# Designing a minibinder for a Paraburkholderia outer membrane efflux protein

Target sequence: MTPTGQYGASIGRVSSQSNSPAVTRARMIAELGEPAVAKMDHIRSISVAAHGALMHAADTREELRGQWIRAQLSLNELGDLQRARMRHPEETAARESALQLAIRRYDQAQARHDTLAATYDQALALSGACVRLIKNRIGGFLVGQMISDMEWE

Starting binder: RRRRRLEFFFRSFFAFLFSGSSSSEARKQFKRFVRELLKAERASSDREEREELREALEEISALYLFFGYR

Predicted complex (target, then binder):
Amino acid sequence: MTPTGQYGASIGRVSSQSNSPAVTRARMIAELGEPAVAKMDHIRSISVAAHGALMHAADTREELRGQWIRAQLSLNELGDLQRARMRHPEETAARESALQLAIRRYDQAQARHDTLAATYDQALALSGACVRLIKNRIGGFLVGQMISDMEWE
Amino acid sequence: RRRRRLEFFFRSFFAFLFSGSSSSEARKQFKRFVRELLKAERASSDREEREELREALEEISALYLFFGYR
Repeated sequence: MTPTGQYGASIGRVSSQSNSPAVTRARMIAELGEPAVAKMDHIRSISVAAHGALMHAADTREELRGQWIRAQLSLNELGDLQRARMRHPEETAARESALQLAIRRYDQAQARHDTLAATYDQALALSGACVRLIKNRIGGFLVGQMISDMEWE
Repeated sequence: RRRRRLEFFFRSFFAFLFSGSSSSEARKQFKRFVRELLKAERASSDREEREELREALEEISALYLFFGYR
């Protein structure tokens, strides 16, 4: 009846992640505290979402700028025809209406874009505060860690 | 001028991080930029320039960690 010391030896399991130079969330919690890390996660999520919303609003605005341009050209074409021949008062009114609608839609898209730009600026300010917290608390070892992470990856 | 280069880097890095699309080329350019800053900091004999470069490197590192830990 002999207990096996070899079998009783713990795997002593160190995470295999200990070979990676990458900074983990657990290490950030050890350095900054869990409440700070949770808040930073939230701020990062807000910042990513705000950027995506702003980019989408910019794309929409540019699409509507194209629609405005086409409506203006359509009206201009009819104006040229009228100078050559007196025609089309109902079609002129319809194309003027379509132009005014396109302008209104563009203006609404611009206003939405500007609102989202302001929201994004606020998110950037919050993200900047997070970056400063990390810099202030973890300081100069960060450069070496970043270099190591980039060379492993 | 290094300040202008740092401003350009920050704009490019934010665009890279927030776009959600990362390419091998963008990562290479970022790595190259960081190495150039390190080389410049080590080579400079101007105390003020060295401190500016060190502060920039620390800020870049903090930003890298902020978006990179998980």

Every structure and every effect on binding described here comes from computation, not experiment.

## The binder's second and third helices

Is A62E good or bad for binding? Bad, the prediction says. In the template, the best design so far, third-helix Ala62 nestles against the target's Val131, Ile134 and Lys135. The glutamate candidate finds no reliable placement, probably because this snug, largely nonpolar spot cannot accommodate a longer, charged side chain.

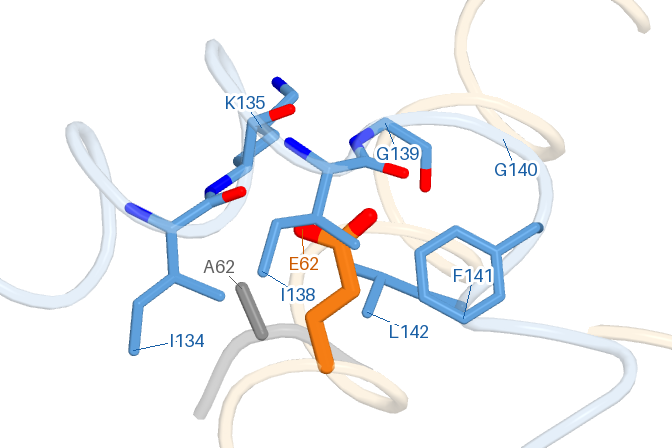
A62E overlaid on the template's pose near target Ile134 and Lys135, with the old side chain gray, the new one orange and target residues blue. Only one of the repeated predictions is pictured each time, with dashes for its possible hydrogen bonds; a bond that most other predictions lack is treated as absent in the text.

Does E58I improve complementarity with the target? No, predicted binding is about the same. Glu58, in the third helix, lies against the target's Lys135, Gly139, Gly140 and Val143. Isoleucine keeps only the lysine and valine contacts, so the negative charge appears dispensable. The template keeps Glu58.

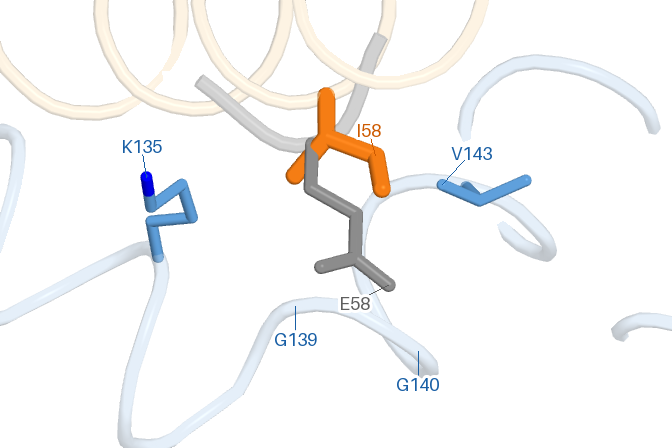
E58I beside target Lys135, Gly139, Gly140 and Val143.

Is binding gained or reduced with L38Q? Reduced, in the model. Leu38, in the second helix, rests on the target's Ile147, while the glutamine candidate has no dependable pose. A polar amide is presumably a poor partner for that hydrocarbon surface.

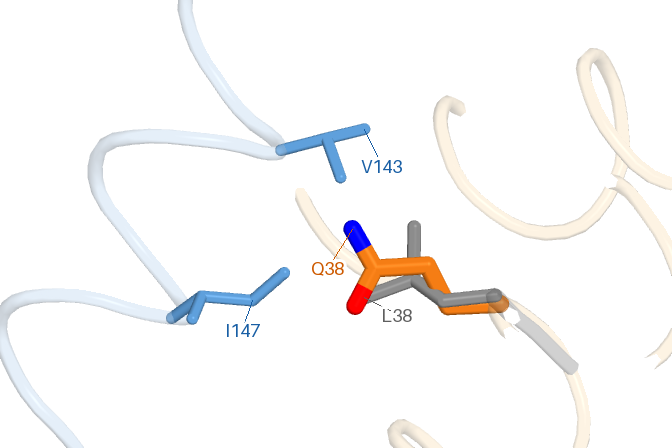
L38Q near target Val143 and Ile147.

Would F67S make a stronger or a weaker candidate? Neither; it is predicted to be roughly equivalent. Phe67, late in the third helix, leans on the target's Arg44, which serine only grazes. The ring seems to contribute little, though the template retains it.

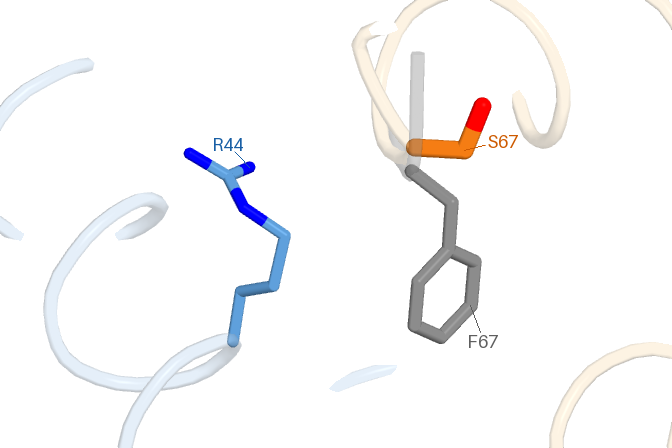
F67S beside target Arg44.

## Aromatic contacts on the first and third helices

Is F18Y good or bad for binding? Neither, by prediction. Phe18, in the first helix, meets the target's Val48 and His51. Tyrosine keeps Val48, while the binder's Phe14 picks up His51. The added hydroxyl seems tolerated but brings no advantage, and Phe18 stays.

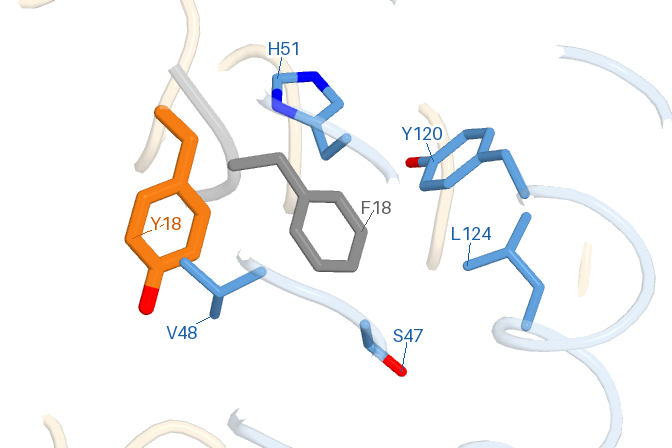
F18Y among target Ser47, Val48, His51, Tyr120 and Leu124.

Does Y69K improve the fit to the target? No, computed binding hardly changes. Tyr69, at the end of the third helix, contacts the target's Arg25, Met28, Val37 and Met40 and hydrogen-bonds to Asp41. Lysine merely brushes target Pro21 and Glu153. New contacts elsewhere, including binder Phe66 with target Ile43, may compensate. The template keeps its tyrosine.

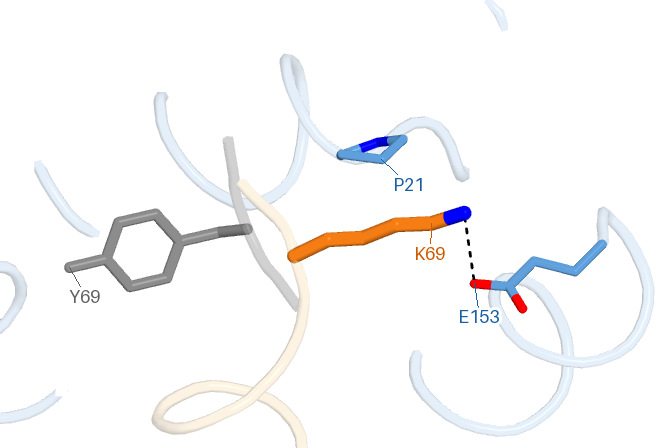
Y69K near target Pro21 and Glu153, with the earlier binder overlaid on the new pose.

## The middle of the third helix

Is binding gained or reduced with S61R? Sharply reduced, the model predicts. Ser61 sits against the target's Leu142, Val143 and Met146, and with arginine the complex cannot be placed confidently. The likely difficulty is fitting a much larger side chain where the helix closely approaches a hydrophobic surface.

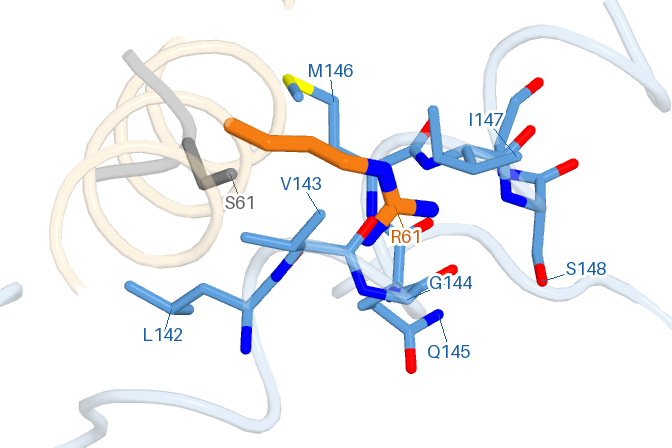
S61R overlaid on the template's pose near target Leu142, Val143 and Met146.

Would the F66N candidate bind more strongly or more weakly? Much more weakly, it is predicted. Phe66 is surrounded by the target's Met40, Arg44, Ser127, Cys130, Val131 and Ile134, with a backbone hydrogen bond to Arg44. Asparagine yields no trustworthy pose, suggesting that this pocket needs a large nonpolar occupant.

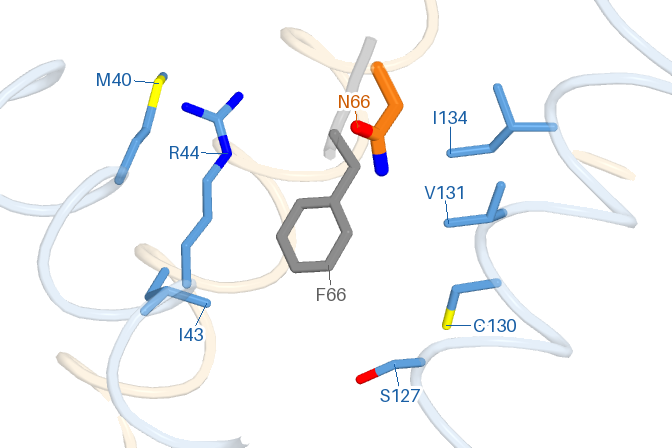
F66N among target Met40, Arg44, Ser127, Cys130, Val131 and Ile134.

Is E59Q good or bad for binding? Very bad, in the computation. Glu59 lies against the target's Lys135, and the glutamine candidate has no convincing placement. Glutamine has nearly the same shape but no charge, so lost attraction to the lysine is a plausible cause, although the template shows no salt bridge at this position.

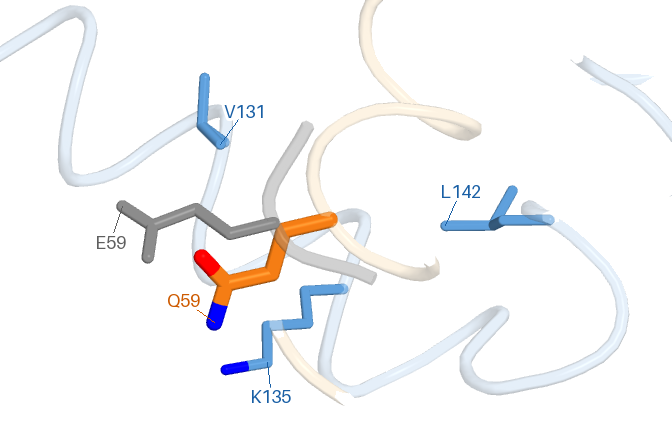
E59Q overlaid on the template's pose near target Val131, Lys135 and Leu142.

## The first and third helices side by side

Does F14A improve complementarity with the target? Yes, predicted binding improves greatly. Phe14, in the first helix, presses on the target's Leu124, whereas alanine hardly reaches it. Binder Leu65 gains target Met146, while the binder's Val34 and Ile60 lose it. These contacts do not explain so large a gain; perhaps removing the ring lets the helices settle better. F14A is carried into the template.

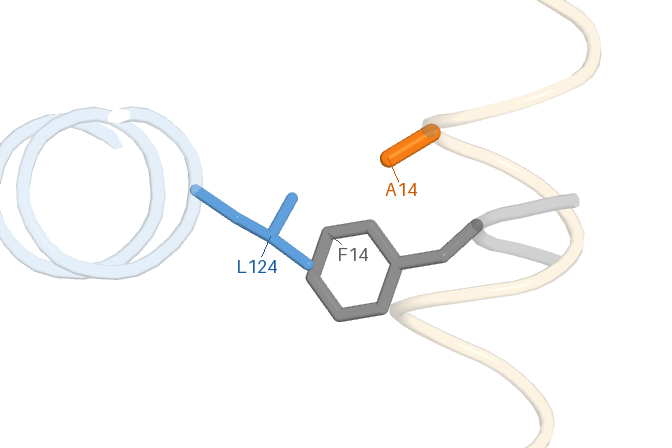
F14A beside target Leu124.

Is binding gained or reduced with E58L? Neither; the prediction is essentially unchanged. Glu58 now contacts the target's Lys135 and Val143, and leucine keeps the former while trading the latter for Gly139. As with isoleucine, a nonpolar side chain seems acceptable but no more useful, so glutamate remains.

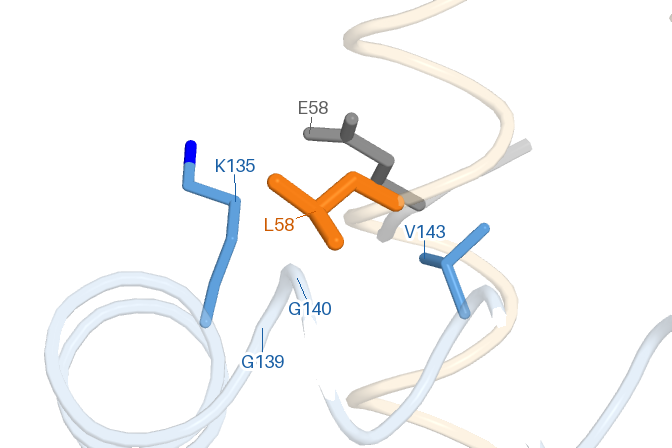
E58L beside target Lys135, Gly139, Gly140 and Val143.

Would S19L make a stronger or a weaker candidate? Far weaker, by prediction. Ser19, in the first helix, just skims the target's His51, and leucine makes only glancing contact with His51 and Met55. Elsewhere, the salt bridge between binder Arg11 and target Asp121 disappears, although another forms between binder Glu59 and target Lys135. The extra bulk may shift the binder out of its preferred position.

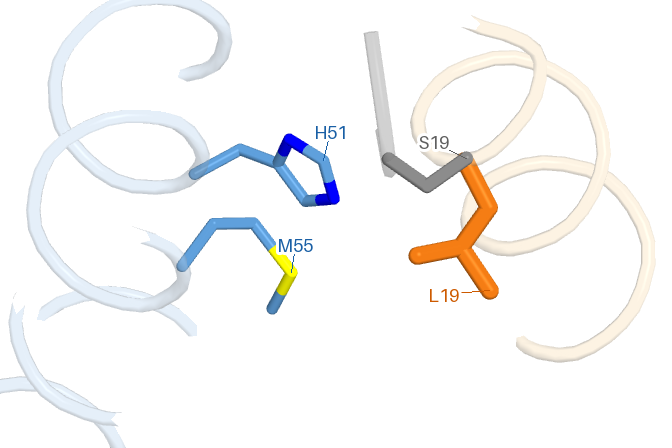
S19L near target His51 and Met55, with the earlier binder overlaid on the new pose.

Is S61V good or bad for binding? Bad, in the model. Serine and valine both touch the target's Val143, but the hydrogen bond from binder Tyr69 to target Arg44 is lost. Since arginine also fares poorly here, size seems to matter more than hydrophobicity. Valine's branching is also unfavorable in helices.

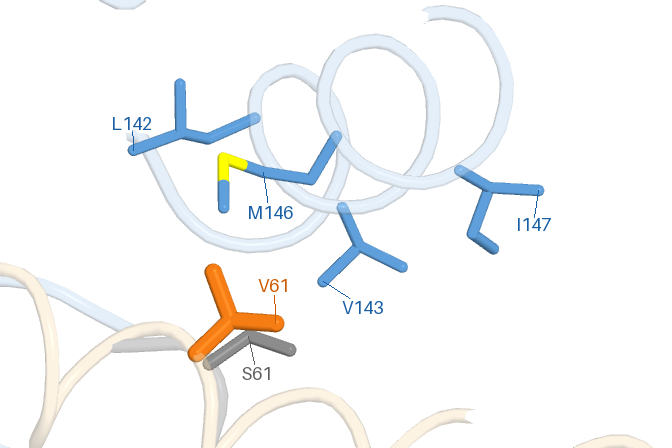
S61V near target Leu142, Val143, Met146 and Ile147.

Does F18R improve the fit to the target? No, predicted binding worsens. Phe18 now covers the target's Ser47, Val48, His51 and Tyr120. Arginine loses the first two but hydrogen-bonds to Tyr120 and Ser127, while binder Phe10 lets go of target Leu124, Gly128 and Val131. Given that tyrosine is tolerated, aromatic packing appears to be worth more here than new hydrogen bonds.

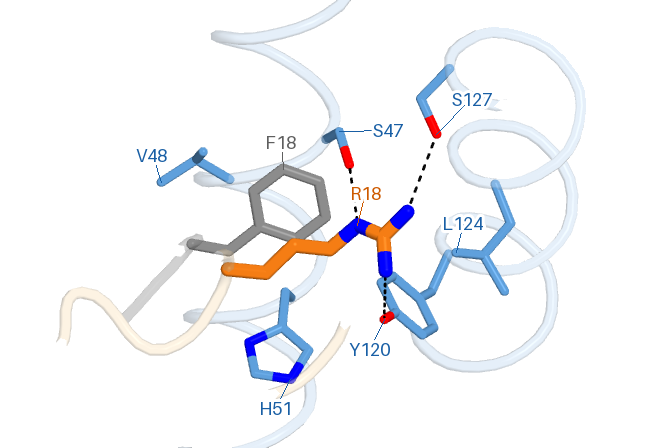
F18R among target Ser47, Val48, His51, Tyr120 and Ser127.

Is binding gained or reduced with S19F? Greatly reduced, the computation suggests. Phenylalanine makes real contact with the target's His51, which serine only skims. However, binder Phe18 loses target Ser47, and binder Phe10 loses Gly128 and Val131. As with leucine, bulk at this position seems to disturb contacts elsewhere on the first helix.

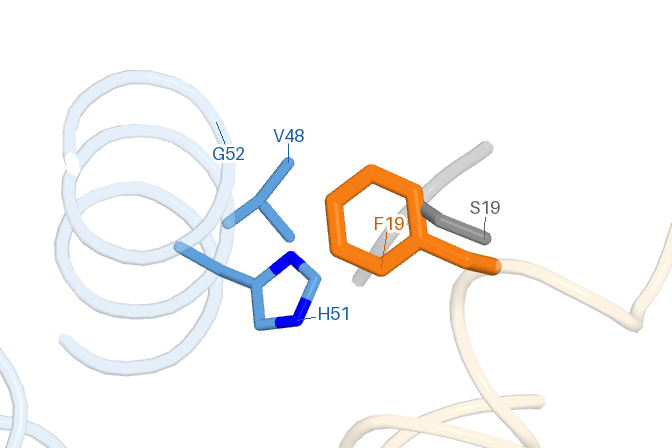
S19F beside target Val48, His51 and Gly52.

## The edges of the interface

Would the S23R candidate bind more strongly or more weakly? More strongly, it is predicted. Ser23, in the second helix, has no consistent partner, whereas arginine reaches the target's Pro21. Binder Phe30 moves from target Met146 and Met150 to Ile147, and binder Tyr64 gains Ile147 and a hydrogen bond to Glu151. The benefit may come from this rearrangement as well as from arginine's reach. S23R joins F14A in the template.

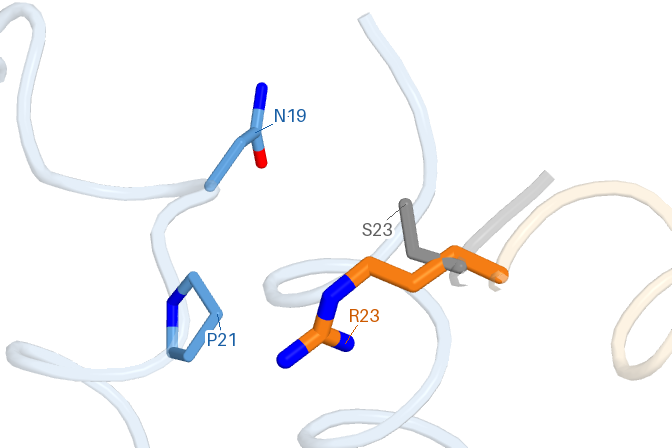
S23R near target Asn19 and Pro21.

Is E55D good or bad for binding? Bad, according to the model. Glu55, in the third helix, scarcely meets the target's Lys135, while the shorter aspartate forms a salt bridge with it. Yet binder Arg23 loses target Pro21, Phe30 loses Ile147 and Phe10 loses Leu124. These losses, or aspartate's weaker preference for helices, may outweigh the ion pair. Glu55 stays.

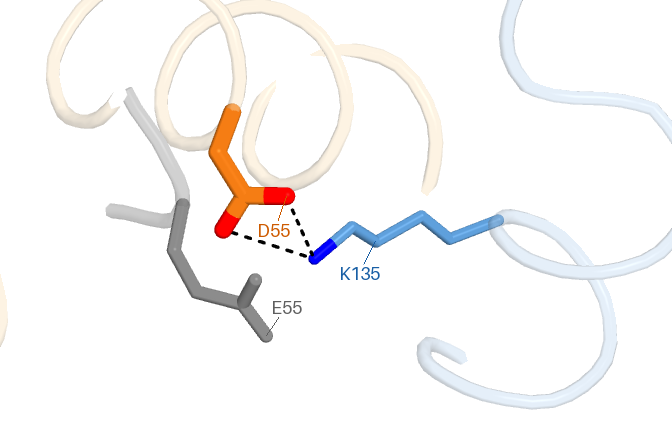
E55D beside target Lys135.

## What this target wants from a binder

The best design carries F14A + S23R and is predicted to bind far better than the starting binder, with a confidently modelled interface.

Final binder: RRRRRLEFFFRSFAAFLFSGSSRSEARKQFKRFVRELLKAERASSDREEREELREALEEISALYLFFGYR

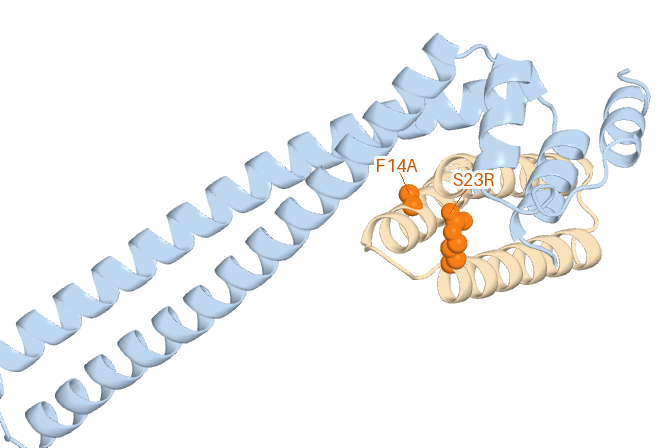
The whole final complex, with the target pale blue, the binder pale orange and the side chains changed by F14A + S23R as orange spheres.

The predictions favor a large hydrophobic side chain at binder position 66, filling the pocket around the target's Met40, Cys130, Val131 and Ile134, and an aromatic one at 18, by target Val48 and His51. They favor small residues at binder positions 14, 19, 61 and 62, and arginine at 23, reaching target Pro21. Glutamate is preferred to glutamine at 59 and to aspartate at 55, and leucine to glutamine at 38, although none of these three makes a firm target contact in the final model.

The binder's Phe10, Arg11, Phe30, Tyr64 and Leu65 also line the final interface, but no edit tests them directly. Positions 58, 67 and 69 tolerate the replacements tried, despite Tyr69's extensive contacts.

The predictions argue against adding bulk where the binder approaches the target closely, putting polar side chains in place of the important hydrophobic ones, and gaining a local hydrogen bond or salt bridge at the expense of packing elsewhere.